Antibody Fv substitutions against a Phytoplasma DUF2963 protein

The target is a DUF2963 domain-containing protein from Phytoplasma, and the sequence used here may cover just one of its domains. The site is a surface of strands and adjoining loops, where aromatic side chains lie among acidic and basic ones.

Target sequence: MTKKIMYKADDKTIDFIVEYNDKGQRIKEIDYKPDGKTIHYISEFNDKGQKIKEITYYPNGKTIHYISEFNDKGQMIKEIFYCIDGETIDCIEEFNDKGRIIKKIIYRYENKN

Starting antibody Fv: VH: EVQLVESGGGLVQPGGSLRLSCAASGFTFSFRDMSWVRQAPGKGLEWVSVIQDSGSTHYADSVKGRFTISRHNSKNTLYLQMNSLRAEDTAVYYCARVVGSHLVWGQGTTVTVSS VL: DIVMTQSPSFLSASVGDRVTITCRASQGTSSHLAWYQQKPGKAPKLLIYAREFLESGVPSRFSGSGSGTEFTLTISSLQPEDFATYYCQQRYGLYPFTFGQGTKLEIK

Modelled complex:
Amino acid sequence: MTKKIMYKADDKTIDFIVEYNDKGQRIKEIDYKPDGKTIHYISEFNDKGQKIKEITYYPNGKTIHYISEFNDKGQMIKEIFYCIDGETIDCIEEFNDKGRIIKKIIYRYENKN
Amino acid sequence: EVQLVESGGGLVQPGGSLRLSCAASGFTFSFRDMSWVRQAPGKGLEWVSVIQDSGSTHYADSVKGRFTISRHNSKNTLYLQMNSLRAEDTAVYYCARVVGSHLVWGQGTTVTVSS
Amino acid sequence: DIVMTQSPSFLSASVGDRVTITCRASQGTSSHLAWYQQKPGKAPKLLIYAREFLESGVPSRFSGSGSGTEFTLTISSLQPEDFATYYCQQRYGLYPFTFGQGTKLEIK
Repeated sequence: MTKKIMYKADDKTIDFIVEYNDKGQRIKEIDYKPDGKTIHYISEFNDKGQKIKEITYYPNGKTIHYISEFNDKGQMIKEIFYCIDGETIDCIEEFNDKGRIIKKIIYRYENKN
Repeated sequence: EVQLVESGGGLVQPGGSLRLSCAASGFTFSFRDMSWVRQAPGKGLEWVSVIQDSGSTHYADSVKGRFTISRHNSKNTLYLQMNSLRAEDTAVYYCARVVGSHLVWGQGTTVTVSS
Repeated sequence: DIVMTQSPSFLSASVGDRVTITCRASQGTSSHLAWYQQKPGKAPKLLIYAREFLESGVPSRFSGSGSGTEFTLTISSLQPEDFATYYCQQRYGLYPFTFGQGTKLEIK
């Protein structure tokens, strides 16, 4: 497994980090916000180079906002949204092959001040 | 700095063809989904097409069968081949890089379909 | 077949005013809502992504909110450089992207 850091034009600010398997195929990519320090999202790829999963973070770069899942045709099939704690599921959406929602589950979390 | 510079716009007659190009720099082009979005004079934005880093393509219904999106990764260039052009295809065409669920836009190139 | 409808389509306001623009999706909920600013002759510029998060370099007078099918862009104290057309954009699944029809904000 090999990691490679890709920099922006200033050669200082991280643009993204890519990980390769032993066959030289991209398996993971960590994309940063413009500051080059805060994670924006992490992508995972299958052995055909197709994205199968993407984890997007809240602005803090530490708690998960949503996870996107894709089929082998590059179509999104599912998204899981989290509350600000990055652990409590807010809702789940599933999609058909035309990109339309076919299932939506809303998990309500009641907070009172 | 991300830069997207479109070219190839111009005046063309209905039924004609035109190929747009977008020169990309400041990012790793081959790892990014790329899109075309258009804006008719005085109108809003309309998504046209996308090509994923895998090579998979998607099209708006209004252009499917007439437009072909393609890319040449070693040249950092995105293309839009437009065939069977109609008056309603008249617009500024923007090249865009997809970042998660939003777009980073080029400068635009104007296509006018008129007799 | 998802339609994004903005209101109002046209808004006249004075410097210093608080301005609110609304975007409604025809179905679903969208956490992928973005807001763009476009000045005449220029490409759109990202202001807000993921409903509420400010793009780097965008003034803090811009904010986004919303849930369900209804989303808002707010400019807390309008500045001369804010007179432009504003678009919402979202996606369901991965593609297509869909845009609202735009809101033109002009100086009174």

All structures here, and all gains, losses and unchanged results, are estimated by computation and have not been measured. Numbering runs sequentially along each chain and follows no antibody scheme. Each variant is made from, and compared with, the best design so far, called the template.

The first variant is light-chain S31N, in CDR-L1, where the serine rests against target F81. Predicted affinity is higher, and the variant becomes the template. The asparagine lies against the same ring, so the contacts offer no clear explanation for the gain.

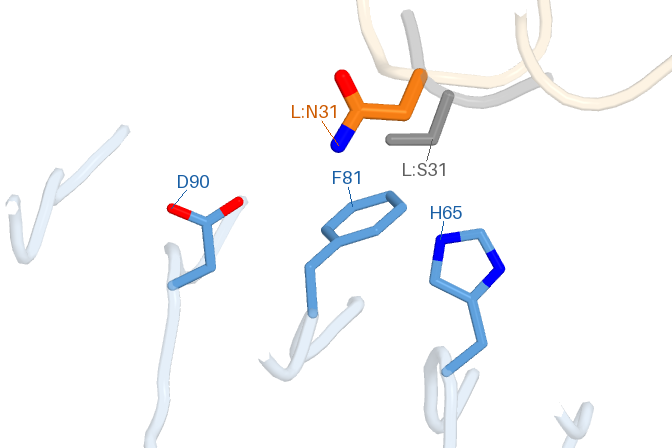
Light-chain S31N with target H65, F81 and D90, showing the old side chain in gray, the new one in orange and target residues in blue. Only one of the repeated predictions is pictured each time, with dashes for its possible hydrogen bonds; the text follows the consensus of the predictions, so the two can differ.

Heavy-chain F31W is paired with light-chain F53H. The first phenylalanine, in CDR-H1, touches target F16 and R26, and the second, in CDR-L2, touches target Y58, P59 and H65. The pair is strongly disfavored by the calculation. The antibody can no longer be placed reliably on the target. Tryptophan may be too bulky or histidine too polar, but their effects cannot be separated.

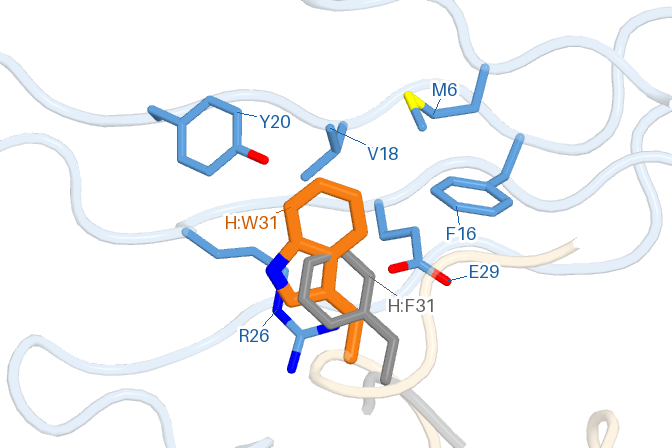
Heavy-chain F31W with target residues including F16, V18, Y20 and R26.

Heavy-chain D53Q replaces a CDR-H2 aspartate that forms a salt bridge with target R26. The result is a large predicted loss. Glutamine still touches the arginine, but the antibody shifts and light-chain H32 loses its packing against target E79. The negative charge probably helps hold the complex in register, which a neutral amide would do less well.

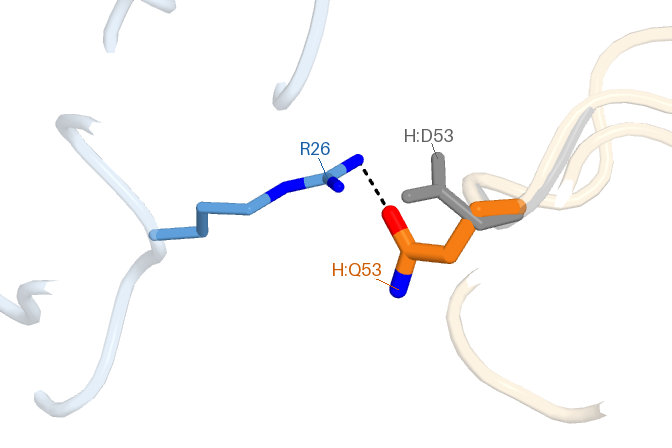
Heavy-chain D53Q beside target R26, with the old binder superimposed on the new pose.

Heavy-chain G100L adds a side chain in CDR-H3, where the glycine has no consistent contact with the target. This variant is predicted to bind far better and becomes the template. Leucine settles against target H40, Y41 and E54. It likely fills unused space, burying its nonpolar surface against the rings and the carbon stem of the glutamate.

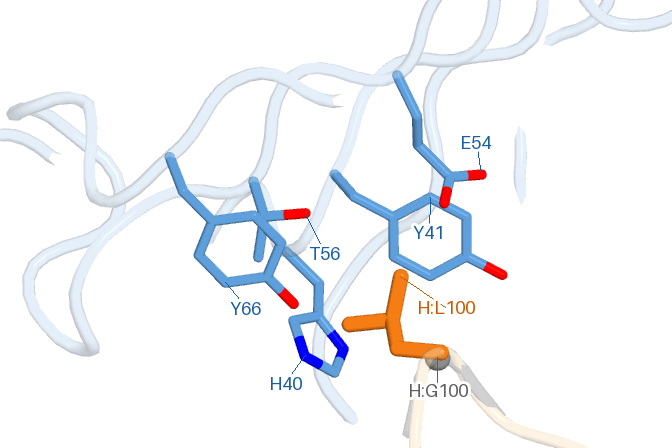
Heavy-chain G100L with target H40, Y41, E54, T56 and Y66.

Light-chain H32N and G93S come together. The CDR-L1 histidine lies against target Y66, E79 and F81 and hydrogen-bonds to the glutamate, while the CDR-L3 glycine shares a backbone-to-backbone hydrogen bond with target G99. Predicted affinity is much lower. Asparagine touches and hydrogen-bonds to target Y66 only, and serine just grazes target G74, Q75 and M76. The antibody moves, picking up some packing elsewhere but breaking the salt bridge from light-chain R91 to target E79. Losing hold of that glutamate is a plausible cause, though either substitution could be responsible.

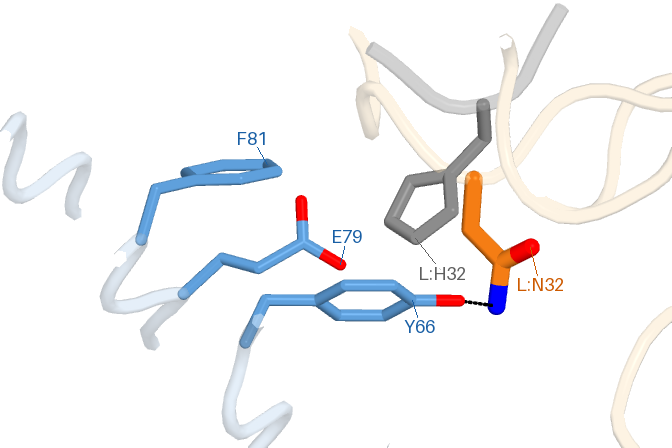
Light-chain H32N with target Y66, E79 and F81.

Heavy-chain F31L changes only the phenylalanine that sits against target F16 and R26. The calculation disfavors it. Leucine keeps both partners, but light-chain H32 parts from target F81, and light-chain G93 loses its backbone bond to target G99. A flat phenyl ring may fit against an aromatic ring and an arginine better than a branched side chain does.

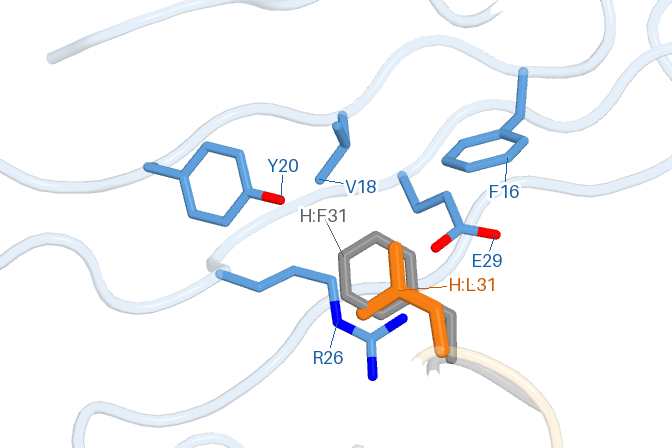
Heavy-chain F31L with target F16, V18, Y20, R26 and E29.

In CDR-L3, light-chain L94Y replaces a leucine in contact with target F70 and M76. The variant is predicted to bind worse. Tyrosine lies against target G74 and Q75 instead, and light-chain H32 loses contact with target F81. The longer, more polar side chain apparently does not fit the hydrophobic patch that leucine occupies.

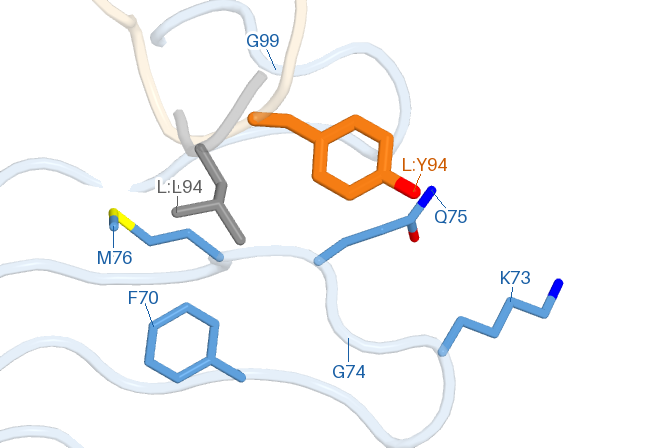
Light-chain L94Y with target residues including F70, G74, Q75 and M76.

Light-chain R91K, in the same loop, exchanges the arginine that forms a salt bridge with target E79 for another basic residue. The predicted loss is large. Lysine finds no lasting partner on the target, and light-chain L94 comes away from target M76. Positive charge alone seems insufficient, and the bridge probably depends on arginine's reach and broad guanidinium group.

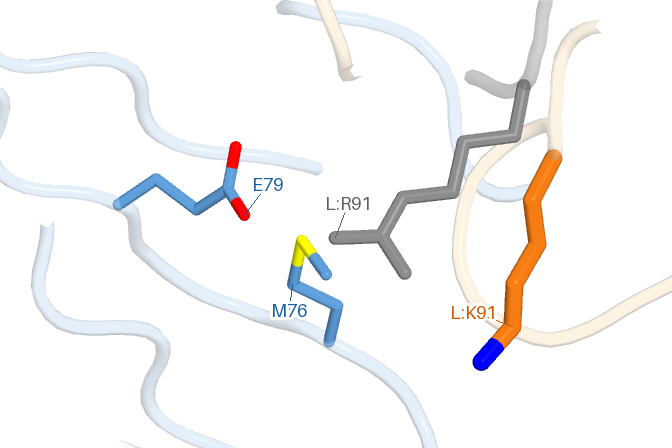
Light-chain R91K with target M76 and E79.

Heavy-chain F31P puts proline in place of the ring that touches target F16 and R26. Predicted affinity is far lower. Proline still meets target F16, and its backbone hydrogen-bonds to target R26, but the antibody repositions. Heavy-chain R32 and R97 gain salt bridges to target D15, while light-chain H32 stops packing against target E79 and F81. The new polar contacts apparently cannot make up for the missing phenyl ring and the disturbed light-chain fit.

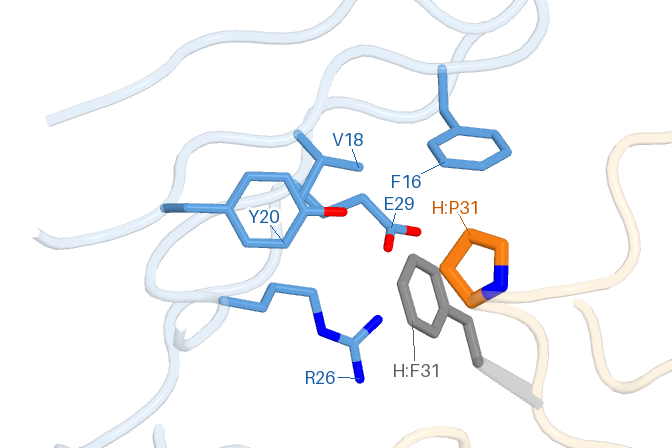
Heavy-chain F31P with target F16, V18, Y20, R26 and E29.

Light-chain S30T and N31V alter neighbors in CDR-L1. The serine only brushes target E79, E93 and I101, and the asparagine introduced earlier rests on target F81. The calculation favors the pair, and both enter the template. Threonine contacts target F81 and hydrogen-bonds to target E93, while valine reaches target H65, Y66 and F81. Light-chain H32 gives up target F81, and light-chain G93 its bond to target G99. The beta-branched side chains probably cover this aromatic patch better, although neither can be credited alone.

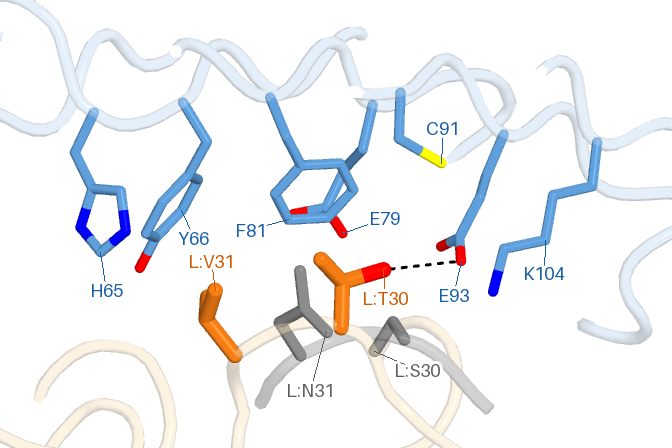
Light-chain S30T and N31V with target residues including H65, Y66, F81 and E93.

Heavy-chain S56N changes a CDR-H2 serine that makes no regular contact with the target. Predicted affinity is essentially unchanged, and the template keeps its serine. Asparagine does hydrogen-bond to the backbone of target K73, but such a bond may do little more than replace one to water.

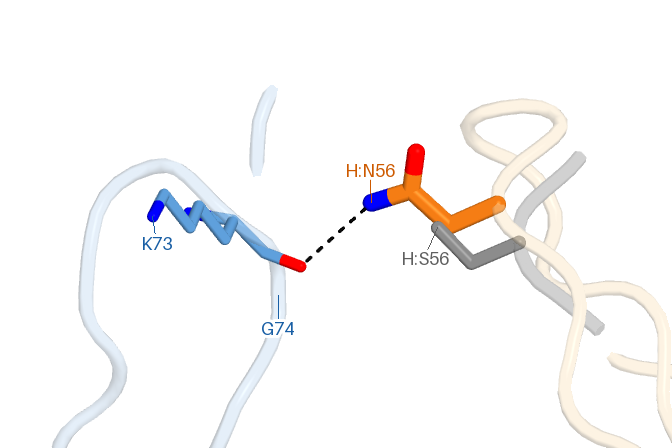
Heavy-chain S56N with target K73 and G74.

Heavy-chain L100F is combined with light-chain Y92R. The leucine touches target H40, Y41 and E54, and the CDR-L3 tyrosine lies against target I101 and hydrogen-bonds to its backbone. This variant is predicted to bind much worse. Phenylalanine keeps target H40 and Y41 but misses E54. Arginine still touches target I101 and forms a salt bridge with target E93, but it lacks the backbone bond and sits near the positive target K104. Light-chain T30 also loses target F81 and E93. Charge repulsion, competition for target E93 and a poorer CDR-H3 fit could each contribute.

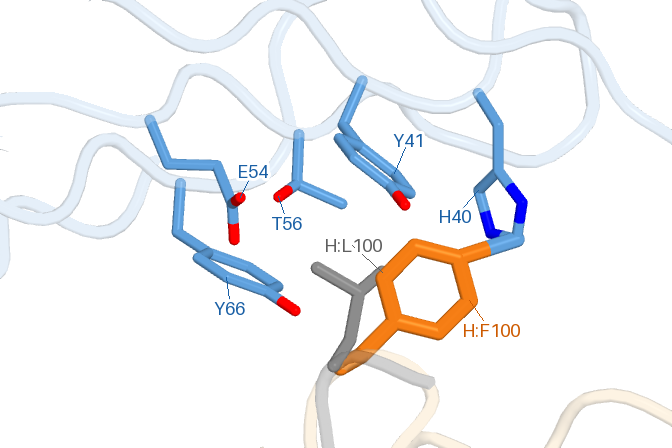
Heavy-chain L100F with target H40, Y41, E54, T56 and Y66.

Heavy-chain Q52L replaces a CDR-H2 glutamine that just skims target G74. The outcome is a predicted loss. Leucine makes no stable contact, light-chain Y92 trades its packing on target I101 for G99, and light-chain L94 loses target M76. The effect may be indirect, since the glutamine's own faint contact hardly explains it.

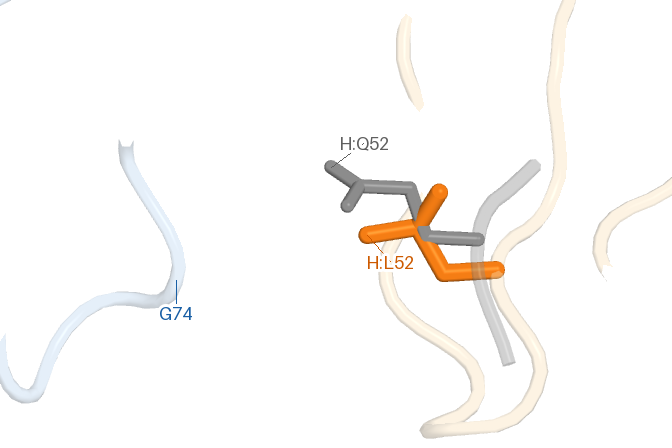
Heavy-chain Q52L with target G74.

Heavy-chain L100I is tried with light-chain H32N. In the template, the leucine meets target H40, Y41 and E54, and the histidine touches target Y66 and E79, hydrogen-bonding to the latter. The calculation strongly disfavors the combination. Isoleucine does not reach target H40. Asparagine hydrogen-bonds to target Y66 and E79 without the ring's packing, and light-chain T30 loses target F81 and E93. Reduced packing at either position may be the cause. Both variants containing light-chain H32N fare badly, but neither isolates it.

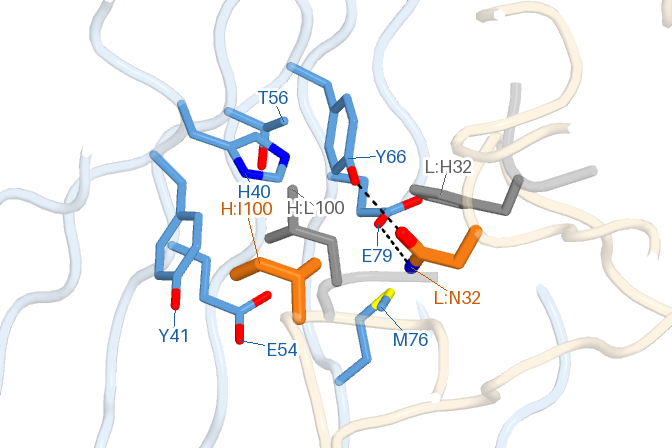
Heavy-chain L100I and light-chain H32N with target residues including H40, Y41, E54, Y66 and E79.

Heavy-chain L100G restores the starting glycine in place of the leucine that lies against target H40, Y41 and E54. Predicted affinity is lower. Those contacts disappear, although light-chain D1, in the framework, regains a salt bridge with target R100. This single reversal supports the inference that leucine's packing still helps after the changes in CDR-L1.

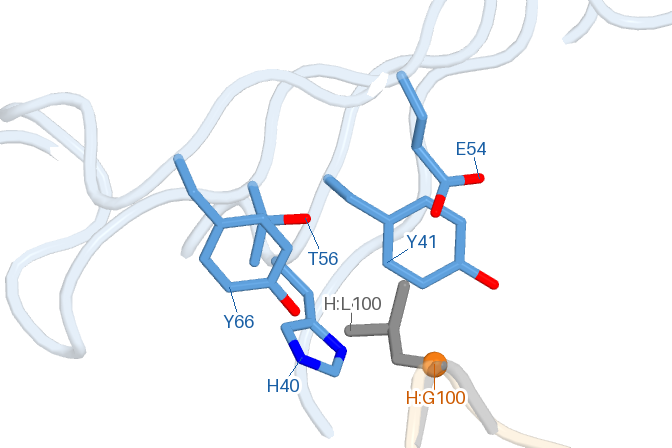
Heavy-chain L100G with target H40, Y41, E54, T56 and Y66.

Heavy-chain T28F accompanies light-chain R91Y. The CDR-H1 threonine touches target F16, and the arginine makes the salt bridge to target E79. Together they give a predicted loss. Phenylalanine covers target M6 as well as F16, while the new tyrosine has no dependable contact. Neighboring light-chain Y92 gains a hydrogen bond to target E93 and contact with target F95. The missing salt bridge plausibly outweighs these additions, given the earlier result with lysine, but the effect of heavy-chain T28F alone is unknown.

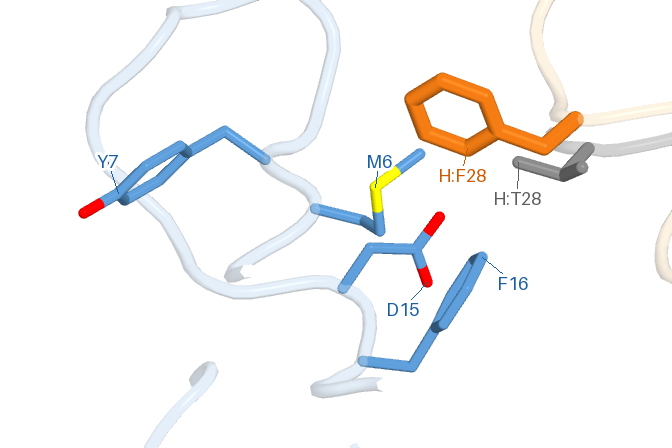
Heavy-chain T28F with target M6, Y7, D15 and F16.

The best design overall carries heavy-chain G100L with light-chain S30T and S31V, the last reached by way of asparagine. It is predicted to bind far better than the starting Fv, and its interface is modelled with confidence.

Final design: VH: EVQLVESGGGLVQPGGSLRLSCAASGFTFSFRDMSWVRQAPGKGLEWVSVIQDSGSTHYADSVKGRFTISRHNSKNTLYLQMNSLRAEDTAVYYCARVVLSHLVWGQGTTVTVSS VL: DIVMTQSPSFLSASVGDRVTITCRASQGTTVHLAWYQQKPGKAPKLLIYAREFLESGVPSRFSGSGSGTEFTLTISSLQPEDFATYYCQQRYGLYPFTFGQGTKLEIK

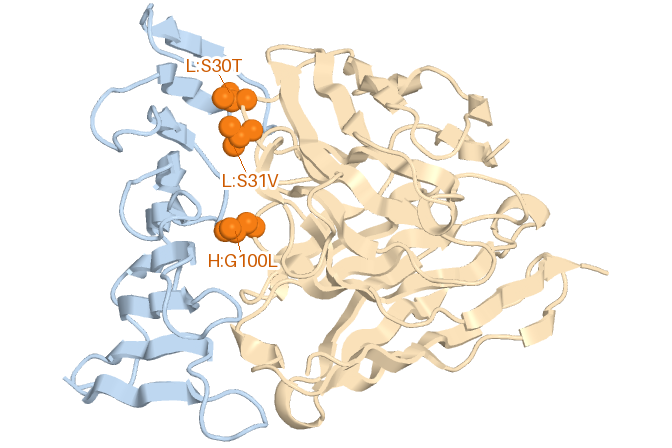
The whole final complex, with the target in pale blue, the binder in pale orange and side chains that differ from the start as orange spheres.

Against this target, the predictions favor moderately sized, largely nonpolar side chains on the exposed aromatic patches. The clearest case is leucine at heavy-chain 100, against target H40, Y41 and E54. Threonine and valine at light-chain 30 and 31 are favored as a pair, covering target H65, Y66 and F81 and offering a hydroxyl to target E93. Among the residues tried, the calculation prefers phenylalanine at heavy-chain 31, on target F16 and R26, and leucine at light-chain 94, on target F70 and M76.

The predictions also favor specific charge partners: aspartate at heavy-chain 53 for target R26, and arginine at light-chain 91 for target E79. The rings of light-chain H32, F53 and Y92 appear worth keeping, though the evidence comes only from paired substitutions. The modelled interface also includes salt bridges from heavy-chain R32 to target E29 and D31 and a hydrogen bond from light-chain Y49 to target K33, all untested by substitution. The calculation disfavors neutralizing heavy-chain D53, shortening light-chain R91 to lysine, enlarging light-chain L94 to tyrosine and replacing heavy-chain Q52 with leucine. New hydrogen bonds or salt bridges bring no predicted gain in the variants where the antibody shifts away from its established contacts.